# Side-chain requirements of a nanobody against a Terriglobia ferredoxin

The surface that the nanobody covered on its target, a ferredoxin from Terriglobia, comprised several strands, their adjoining loops and a helix near the C terminus. It mixed acidic and basic side chains with exposed nonpolar ones. All structures and outcomes described here were computed predictions, untested by experiment.

Target sequence: MSAAASRARRPTAKTGASTIHKIELDTPDGRHTIECEDSEFVWNAAARAGLRLPSICHQGRCLTCAAKLLKGEVDQAAAVSYFEADRAAGFTLLCTARPRTDLVIETHQQDAMRKHRQAEGLPAPYA

Starting nanobody sequence: QVQLVESGGGSVQAGGSLRLSCAASGRTAILNAMAWFRQAPGKERENVAVIKISFGRTYYAESVKGRFTISRDNAKNTVYLQMNSLKPEDTAVYYCAAVLNFYDEKLYESEVDYWGQGTQVTVSS

The predicted pose of the binder on its target:
């Protein structure tokens, strides 16, 4: 019972330290698991892991990087054009999404998000 | 708000076929999966088949594999259940279901967000 790794050796979060989250991505090519820091955009982490996800603007303005967030939470504050109705409907823009938790995401949701935007009377690029 | 309307139920002899349809309307862009459930008299409602709206992946209850096929017509927001080689034990009320957050391979009744009114299927010996 002298395992020094018990309480005294538990990792503690440092002020300003990044937390690494597990991201499960369901894509047309299959399901993938990647790691993403809480300060990193999910699209960038996916690209670093070798995945080719849709993107154009990287500003959260177009809908090319749209995805559905099935589990977890993201910080979308970096997006130029992201609305509360989008979050409530479970859409996320991967190019400006930072993970707050582990995530489960369905990629390639541009058409679904565009239809959602149209139904809400919100800007729907390329519609 | 999503509305689901089933059709295609009826009576058929054992070994026969039926095709059920479920038309979805309203805010359908938020849907993640659609499914069929069934409830025989005196039994709990059970999942029969699921189709993911993205990428078209499908899942089936073991009792219907190889006999039933779930499919979707994207242009009409309509999901179908093709039921072949029907047996008397397939007799039930069949319900269309729609789900906002389905990731797993098995769909439980408690996870369903929208239900249709149901359509009766009767398979006679």
């Amino acid at each position: 019972m002298s395992a020094a790794a018990s309480r005294a050796r538990r990792p503690t979060a440092k002020t300003g330290a990044s937390t690494i989250h597990k991201i499960e991505l369901d894509t047309p090519d299959g399901r993938h698991t990647i790691e993403c820091e809480d300060s990193e955009f999910v699209w960038n982490a996916a690209a670093r892991a070798g995945l080719r996800l849709p993107s154009i603007c990287h500003q959260g303005r177009c809908l090319t990087c749209a995805a559905k967030l099935l589990k977890g939470e993201v910080d979308q504050a970096a997006a130029v054009s992201y609305f509360e109705a989008d979050r409530a409907a479970g859409f996320t823009l991967l190019c400006t999404a930072r993970p707050r938790t582990d995530l489960v995401i369905e990629t390639h949701q541009q058409d679904a998000m565009r239809k959602h935007r149209q139904a809400e009377g919100l800007p729907a690029p390329y519609a | 708000q999503v509305q689901l309307v089933e059709s295609g139920g009826g009576s058929v002899q054992a070994g026969g076929s039926l095709r059920l349809s479920c038309a979805a309307s309203g805010r359908t862009a938020i849907l993640n999966a659609m499914a069929w459930f069934r409830q025989a008299p005196g039994k709990e409602r059970e999942n029969v088949a699921v189709i993911k709206i993205s990428f078209g992946r499908t899942y089936y209850a073991e009792s219907v594999k190889g006999r039933f096929t779930i499919s979707r017509d994207n242009a009409k927001n309509t999901v179908y259940l093709q039921m072949n080689s029907l047996k008397p034990e397939d007799t039930a009320v069949y319900y269309c279901a729609a789900v906002l957050n389905f990731y797993d391979e098995k769909l439980y009744e408690s996870e369903v967000d929208y239900w249709g009114q149901g359509t009766q299927v009767t398979v006679s010996s």

Residues are numbered sequentially along each chain, not by an antibody scheme. Initially, the binder's CDR1 reached the target helix at Lys115 and His116, CDR2 covered the region around Asp26 and Glu106, and CDR3 lay against Arg31, Leu70 and Val104. Each variant was made from the best design so far, termed the template.

## N32H

The predicted affinity conferred by N32H, in CDR1, fell far below that of the template. Like asparagine, histidine hydrogen-bonded to target Glu106, and it also touched Leu70. However, binder Ser54 no longer rested against Glu106, and binder Tyr103 lost its backbone hydrogen bond to target Arg31. The larger ring may have displaced the neighbouring loops.

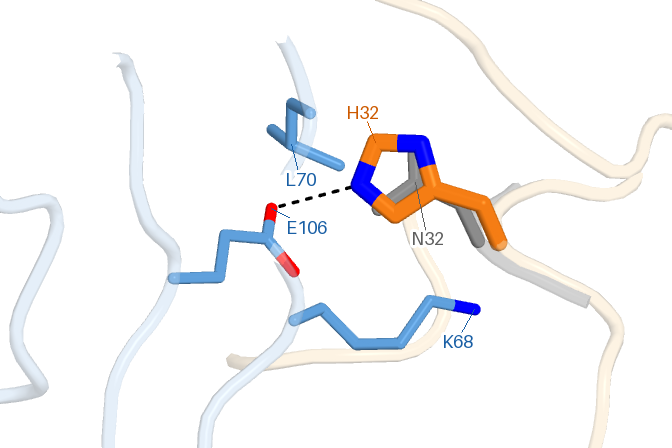
N32H beside target Lys68, Leu70 and Glu106, with the old side chain gray, the new one orange and target residues blue. Only one of the repeated predictions is pictured each time, with dashes for its possible hydrogen bonds; the description keeps to bonds found in a majority of the models.

## A29S and F102Y

The variant combining A29S in CDR1 with F102Y in CDR3 was predicted to engage the target less strongly than the template did. Ala29 had touched target Lys115 and His116, whereas serine reached only Lys115. Residue 102 grazed target Leu70 in either form, and binder Lys52 came near the like charge of target Arg31. Reduced helix contact was a plausible cause, although neither mutation was isolated.

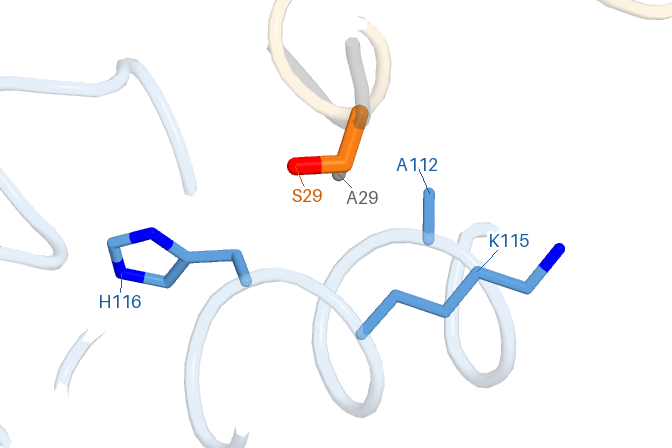
A29S beside target Ala112, Lys115 and His116.

## Y103F

With Y103F in CDR3, the modelled complex was about as tight as the template's. Phenylalanine preserved the backbone hydrogen bond to target Arg31 and the nonpolar contacts with Leu70 and Val104, suggesting that the hydroxyl contributed little in this setting. Tyr103 was retained.

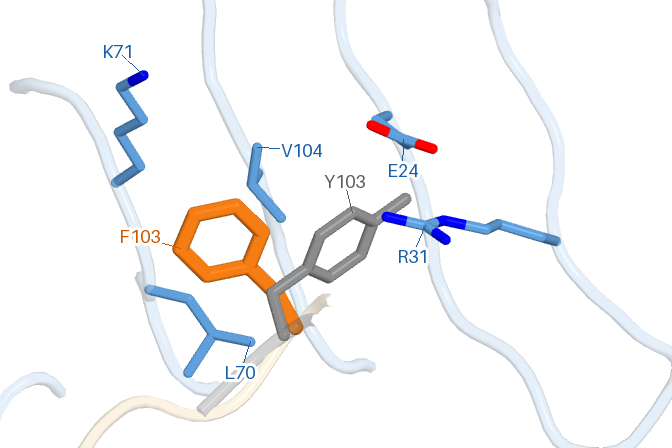
Y103F among target Glu24, Arg31, Leu70 and Val104.

## A29Y

Computed binding for the CDR1 variant A29Y was stronger than for the template. Tyrosine kept alanine's contacts with target Lys115 and His116 and extended to Ala112 and Ala119. These small side chains on successive helical turns probably left room for a ring to lie against the helix. This variant became the template.

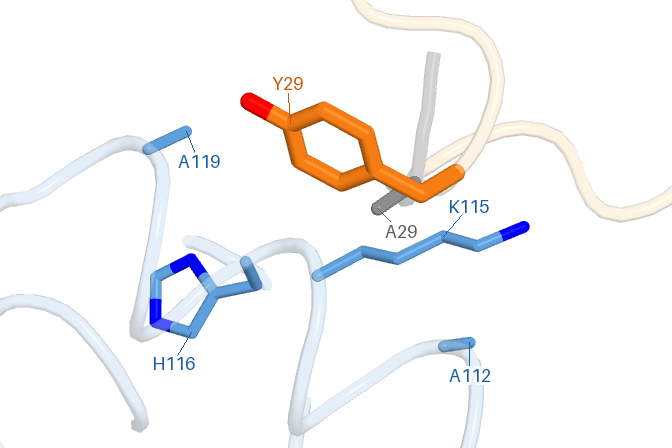
A29Y beside target Ala112, Lys115, His116 and Ala119.

## F55Y

Carrying F55Y in CDR2, the modelled complex appeared less stable than the template's. Phe55 had rested against target Asp26, Thr27, Pro28 and His108. Tyrosine exchanged the His108 contact for Glu106 and hydrogen-bonded to Thr107 and the Asp26 backbone. These bonds may not have repaid the cost of removing water from the hydroxyl and accommodating it.

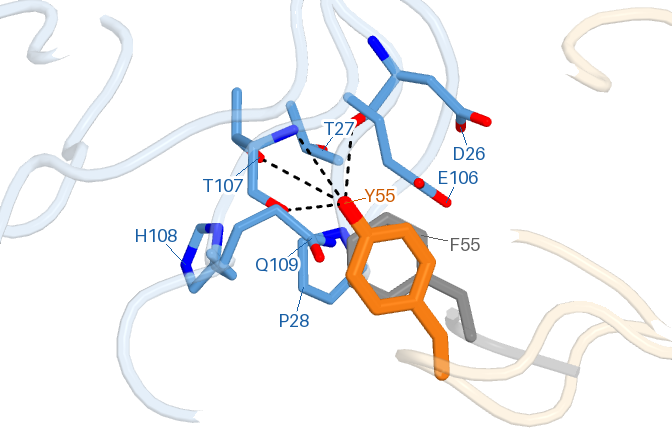
F55Y among target Asp26, Pro28, Glu106, Thr107 and His108.

## Y29F and F102Y

With Y29F and F102Y, the binder was expected to bind less tightly. Phe29 maintained contact with target Lys115, His116 and Ala119 but lost Ala112, while residue 102 still only skimmed Leu70. The shorter reach along the helix could explain the decline, but so could F102Y, which had also appeared in an earlier unfavorable pair.

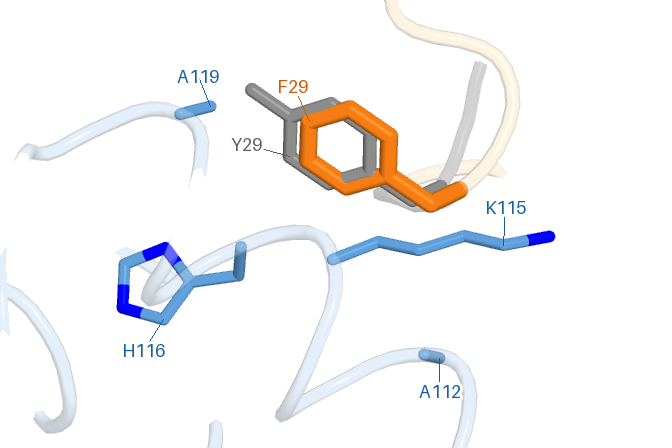
Y29F beside target Ala112, Lys115, His116 and Ala119.

## R57N

The affinity predicted for R57N, in CDR2, trailed that of the template by a wide margin. Arg57 had formed a salt bridge with target Asp26 and a hydrogen bond to the Thr27 backbone. The variant could not be placed reliably on the target, so its contacts were unknown. Asparagine presumably lacked the necessary charge and reach.

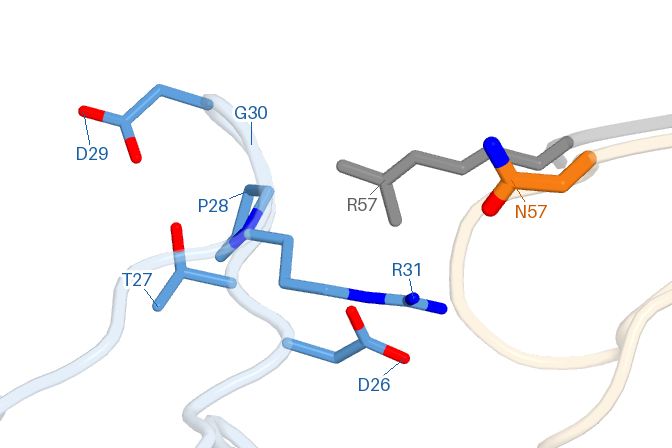
R57N near target Asp26, Thr27 and Arg31.

## I30P and F55W

The variant pairing I30P in CDR1 with F55W in CDR2 was predicted to engage the target less strongly than the template did. The backbone hydrogen bond from position 30 to target Lys68 persisted, and tryptophan added Glu106 and Thr107 to phenylalanine's contacts. Binder Asn32, however, lost its hydrogen bond to Glu106. Either proline's rigidity or tryptophan's bulk could have been responsible.

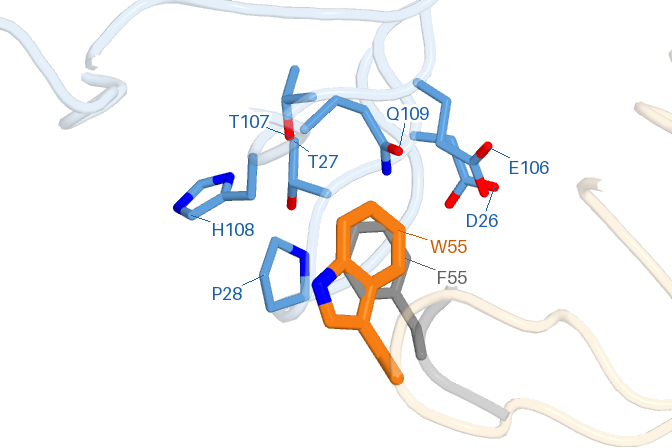
F55W among target Asp26, Pro28, Glu106, Thr107 and His108.

## Y29A and I30E

The modelled complex with Y29A and I30E, both in CDR1, was less tight than the template's. Restoring alanine surrendered target Ala112 and Ala119. Glu30 kept the backbone bond to target Lys68 and touched Ala89, but brought its negative charge near Glu120. Reversing a favorable mutation probably contributed, and repulsion may have added to the loss.

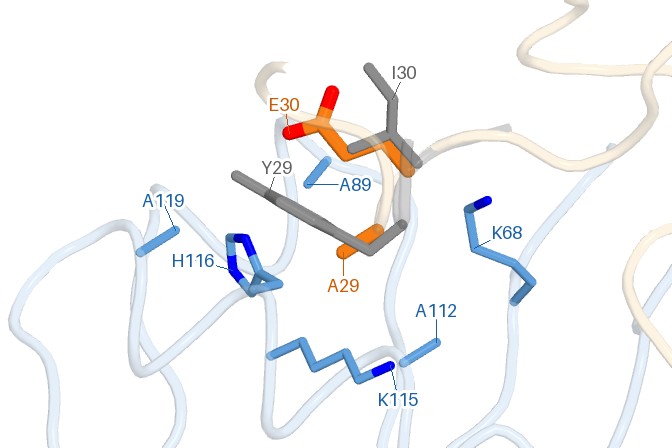
Y29A and I30E near target Lys68, Ala89, Ala112 and Ala119.

## L100Q and D104G

For the CDR3 variant carrying L100Q and D104G, computed binding was stronger than for the template. Residue 100 only brushed target Leu70 before and after. Asp104 had scarcely reached target Arg31, whereas Gly104 formed a backbone hydrogen bond to it, replacing the one from binder Tyr103. Glycine's flexibility may have eased this arrangement, although the mutations were not separated. Both entered the template.

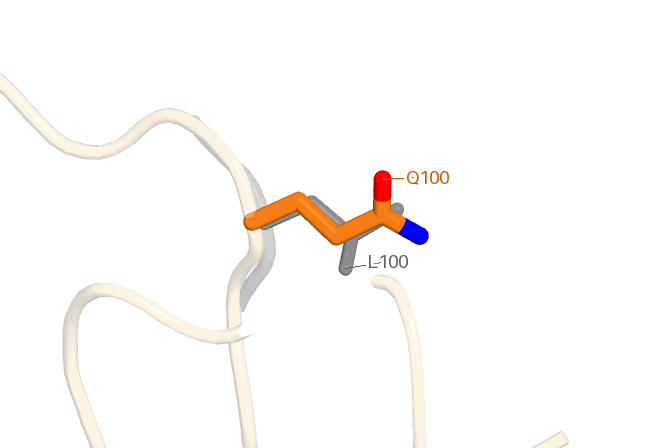
L100Q, with no target residue close enough to be drawn.

## F55Y with Gln100 and Gly104

Carrying F55Y on the updated template, the modelled complex again appeared less stable. Tyrosine once more bonded to target Asp26 and Thr107 and lost His108. Binder Asn101 gained contact with target Leu70, but binder Ser54 and Tyr103 lost their packing against Glu106 and Lys71, respectively. The repeated result suggested that this site accommodated the hydroxyl poorly.

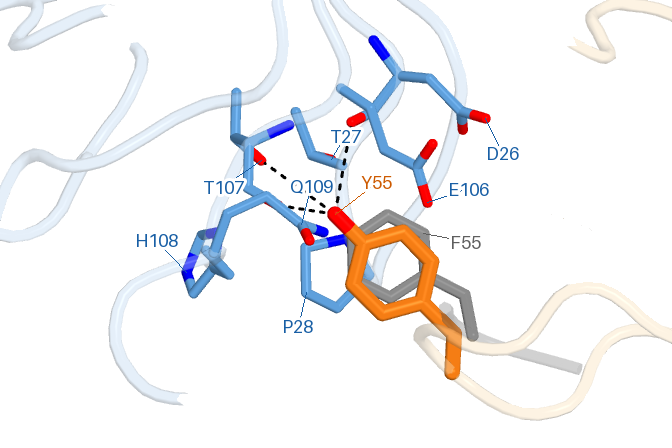
F55Y among target Asp26, Pro28, Glu106, Thr107 and His108.

## N101M

With N101M in CDR3, the binder was expected to bind less tightly. Asparagine had made glancing contact with target Leu69 and Leu70, while methionine lay against Lys68 and Leu70. Binder Arg27 gained a salt bridge to target Glu120, but binder Tyr59 lost a hydrogen bond to Arg31. These mixed changes did not clearly explain the decline.

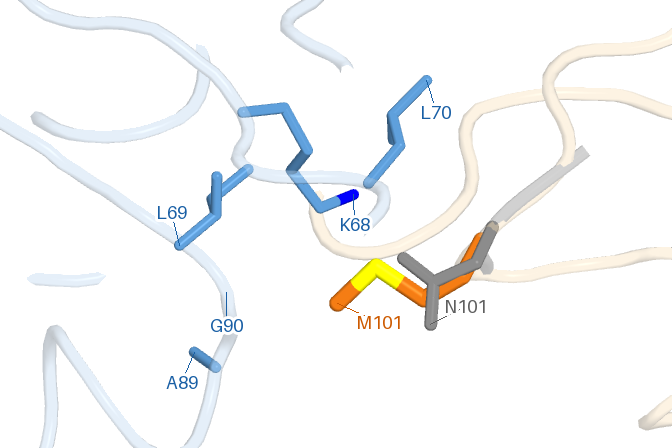
N101M beside target Lys68, Leu69 and Leu70.

## I30L and S54Y

The predicted affinity conferred by I30L and S54Y roughly equalled that of the template. Leu30 preserved the backbone bond to target Lys68. In CDR2, Tyr54 leaned against target Gln109, giving up serine's hydrogen bond to it and contact with Glu106. New contacts from binder Arg27 to target Glu120 and binder Asn101 to target Leu70 may have compensated. Neither mutation was retained.

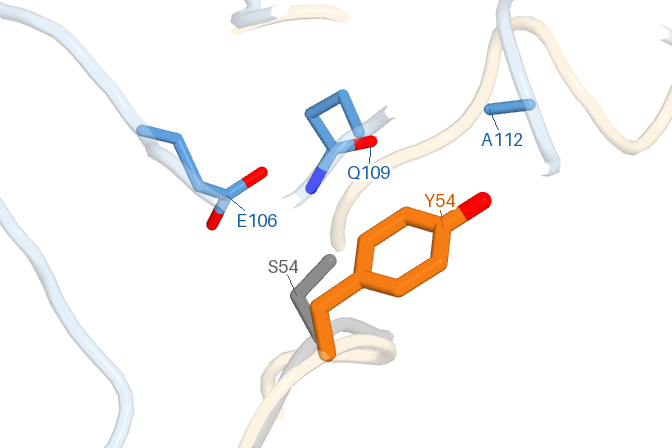
S54Y beside target Glu106, Gln109 and Ala112.

## F55N

The F55N variant was predicted to engage the target far less strongly than the template did. No dependable binding arrangement emerged for it. A small polar amide probably could not replace the ring that had covered target Asp26, Thr27, Pro28 and His108.

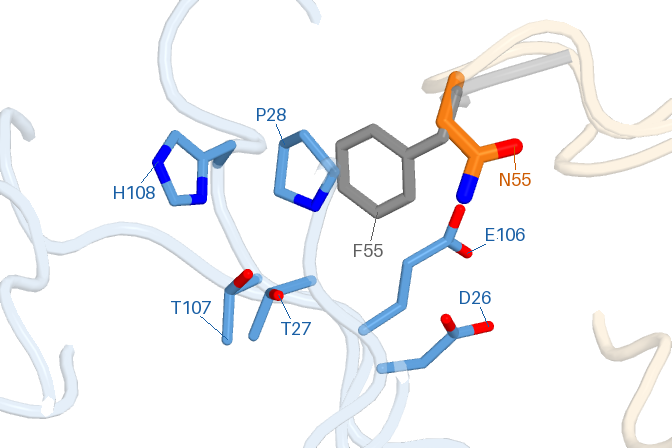
F55N near target Asp26, Thr27, Pro28 and His108.

## I30Y

The modelled complex with I30Y was about as tight as the template's. Tyrosine kept the backbone bond to target Lys68, reached Ala89 and Phe91, and both touched and hydrogen-bonded to His116. Binder Arg27 and Arg57 also gained contacts. The richer interface did not explain the unchanged outcome, and Ile30 remained.

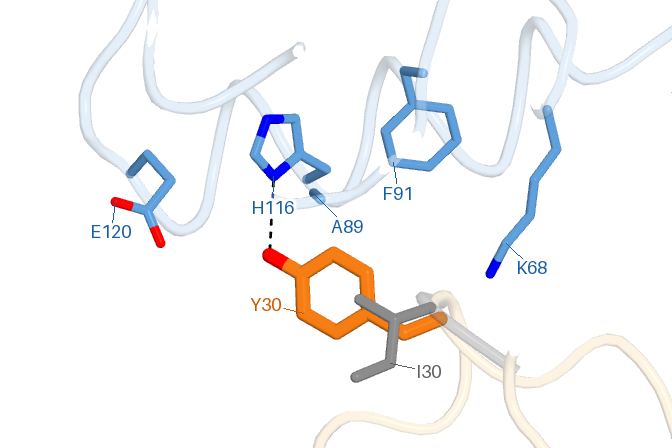
I30Y among target Lys68, Ala89, Phe91 and His116.

## I30D

Computed binding for I30D was weaker than for the template. The backbone bond to target Lys68 survived and binder Arg27 gained a salt bridge to Glu120, so the contacts offered no explanation. One possibility was the cost of partly burying a carboxylate where uncharged isoleucine, leucine and tyrosine had been tolerated.

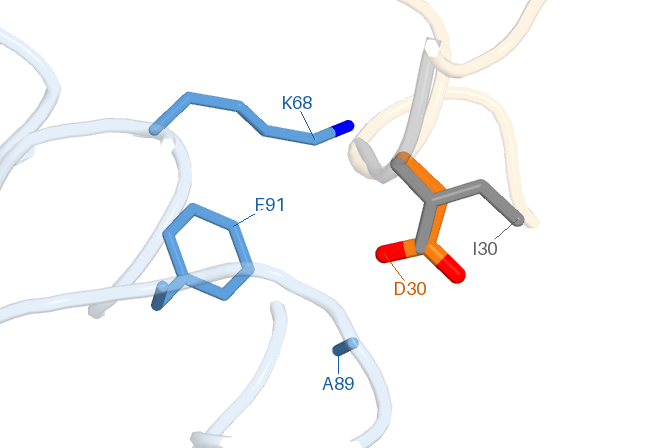
I30D beside target Lys68, Ala89 and Phe91.

## K52N

Carrying K52N in CDR2, the modelled complex appeared more stable than the template's. Lysine's salt bridge with target Asp26 gave way to a hydrogen bond from asparagine to Glu106. Binder Asn32 and Asn101 settled against target Leu70, and binder Tyr103 hydrogen-bonded to Glu24, although binder Ile30, Ser54 and Phe55 lost interactions. The shorter side chain may have let the loops seat better on the strands. K52N joined the template.

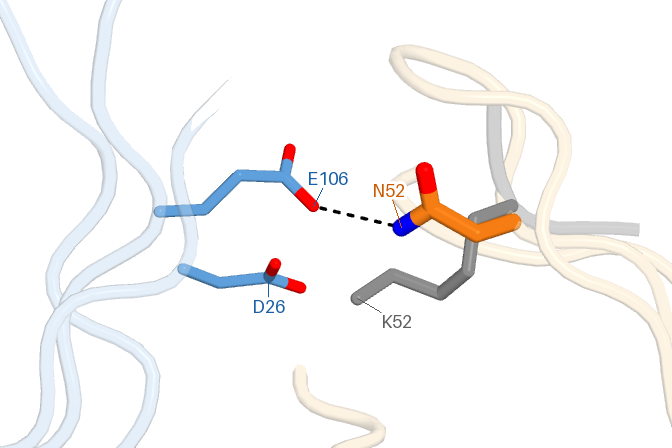
K52N beside target Asp26 and Glu106.

## N101I and G104D

With N101I and G104D in CDR3, the binder was expected to bind far less tightly. Ile101 only grazed target Leu70, where asparagine had rested, and Asp104 made no lasting contact. The backbone bond to target Arg31 reverted to binder Tyr103, which lost its hold on Glu24, while binder Asn32 left Leu70. CDR3 had apparently shifted, but neither mutation could be singled out, and neither was kept.

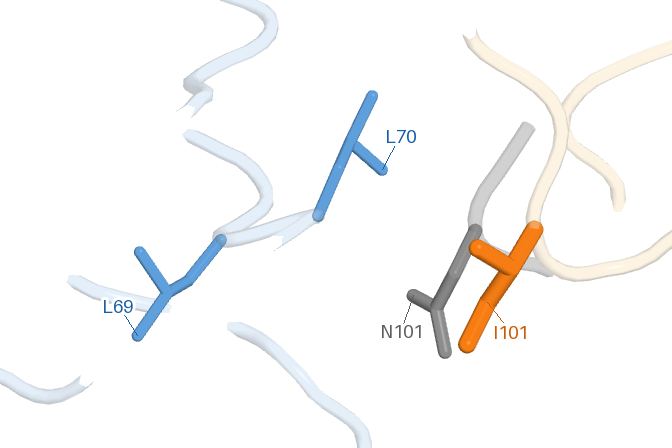
N101I beside target Leu69 and Leu70.

## The design combining A29Y, K52N, L100Q and D104G

The best design carried these four mutations. It was predicted to bind far more strongly than the starting nanobody, and its interface was modelled with confidence.

Final sequence: QVQLVESGGGSVQAGGSLRLSCAASGRTYILNAMAWFRQAPGKERENVAVINISFGRTYYAESVKGRFTISRDNAKNTVYLQMNSLKPEDTAVYYCAAVQNFYGEKLYESEVDYWGQGTQVTVSS

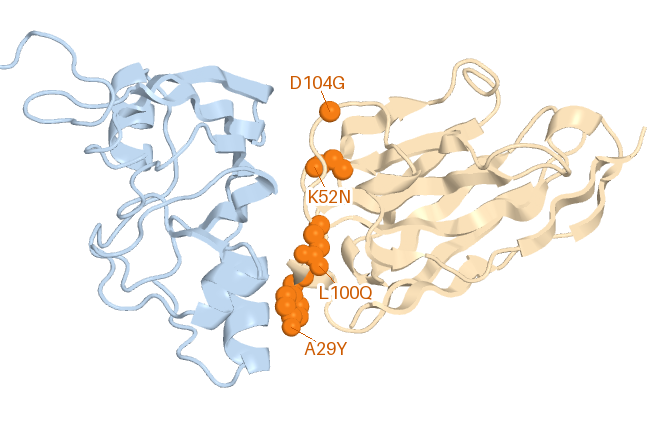
The final complex, with the target pale blue, the binder pale orange and the side chains changed by A29Y, K52N, L100Q and D104G as orange spheres.

## What the predictions favored

In CDR2, the predictions favored phenylalanine at binder position 55, covering target Asp26 to Pro28, and arginine at 57, pairing with Asp26. Around target Glu106 they favored compact, neutral hydrogen-bonding residues, particularly Asn32 and Asn52, while position 54 seemed more permissive. Tyrosine at 29 extended the interface along the target helix.

In CDR3, the favored arrangement placed Asn101 against target Leu70, an aromatic ring at 103 over Leu70 and Val104, and the Gly104 backbone against Arg31. Glycine's benefit was seen only alongside Gln100, and the Tyr103 hydroxyl appeared dispensable only in a test that preceded its bond to target Glu24.

The predictions disfavored asparagine at 55 or 57, tyrosine at 55, histidine at 32, aspartate at 30 and methionine at 101. Tryptophan at 55, glutamate at 30, isoleucine at 101 and tyrosine at 102 were suspect only from paired mutations. Extra contacts were an unreliable guide: added bulk improved predicted binding at position 29, against the helix, but not at 30, 32, 55 or 101.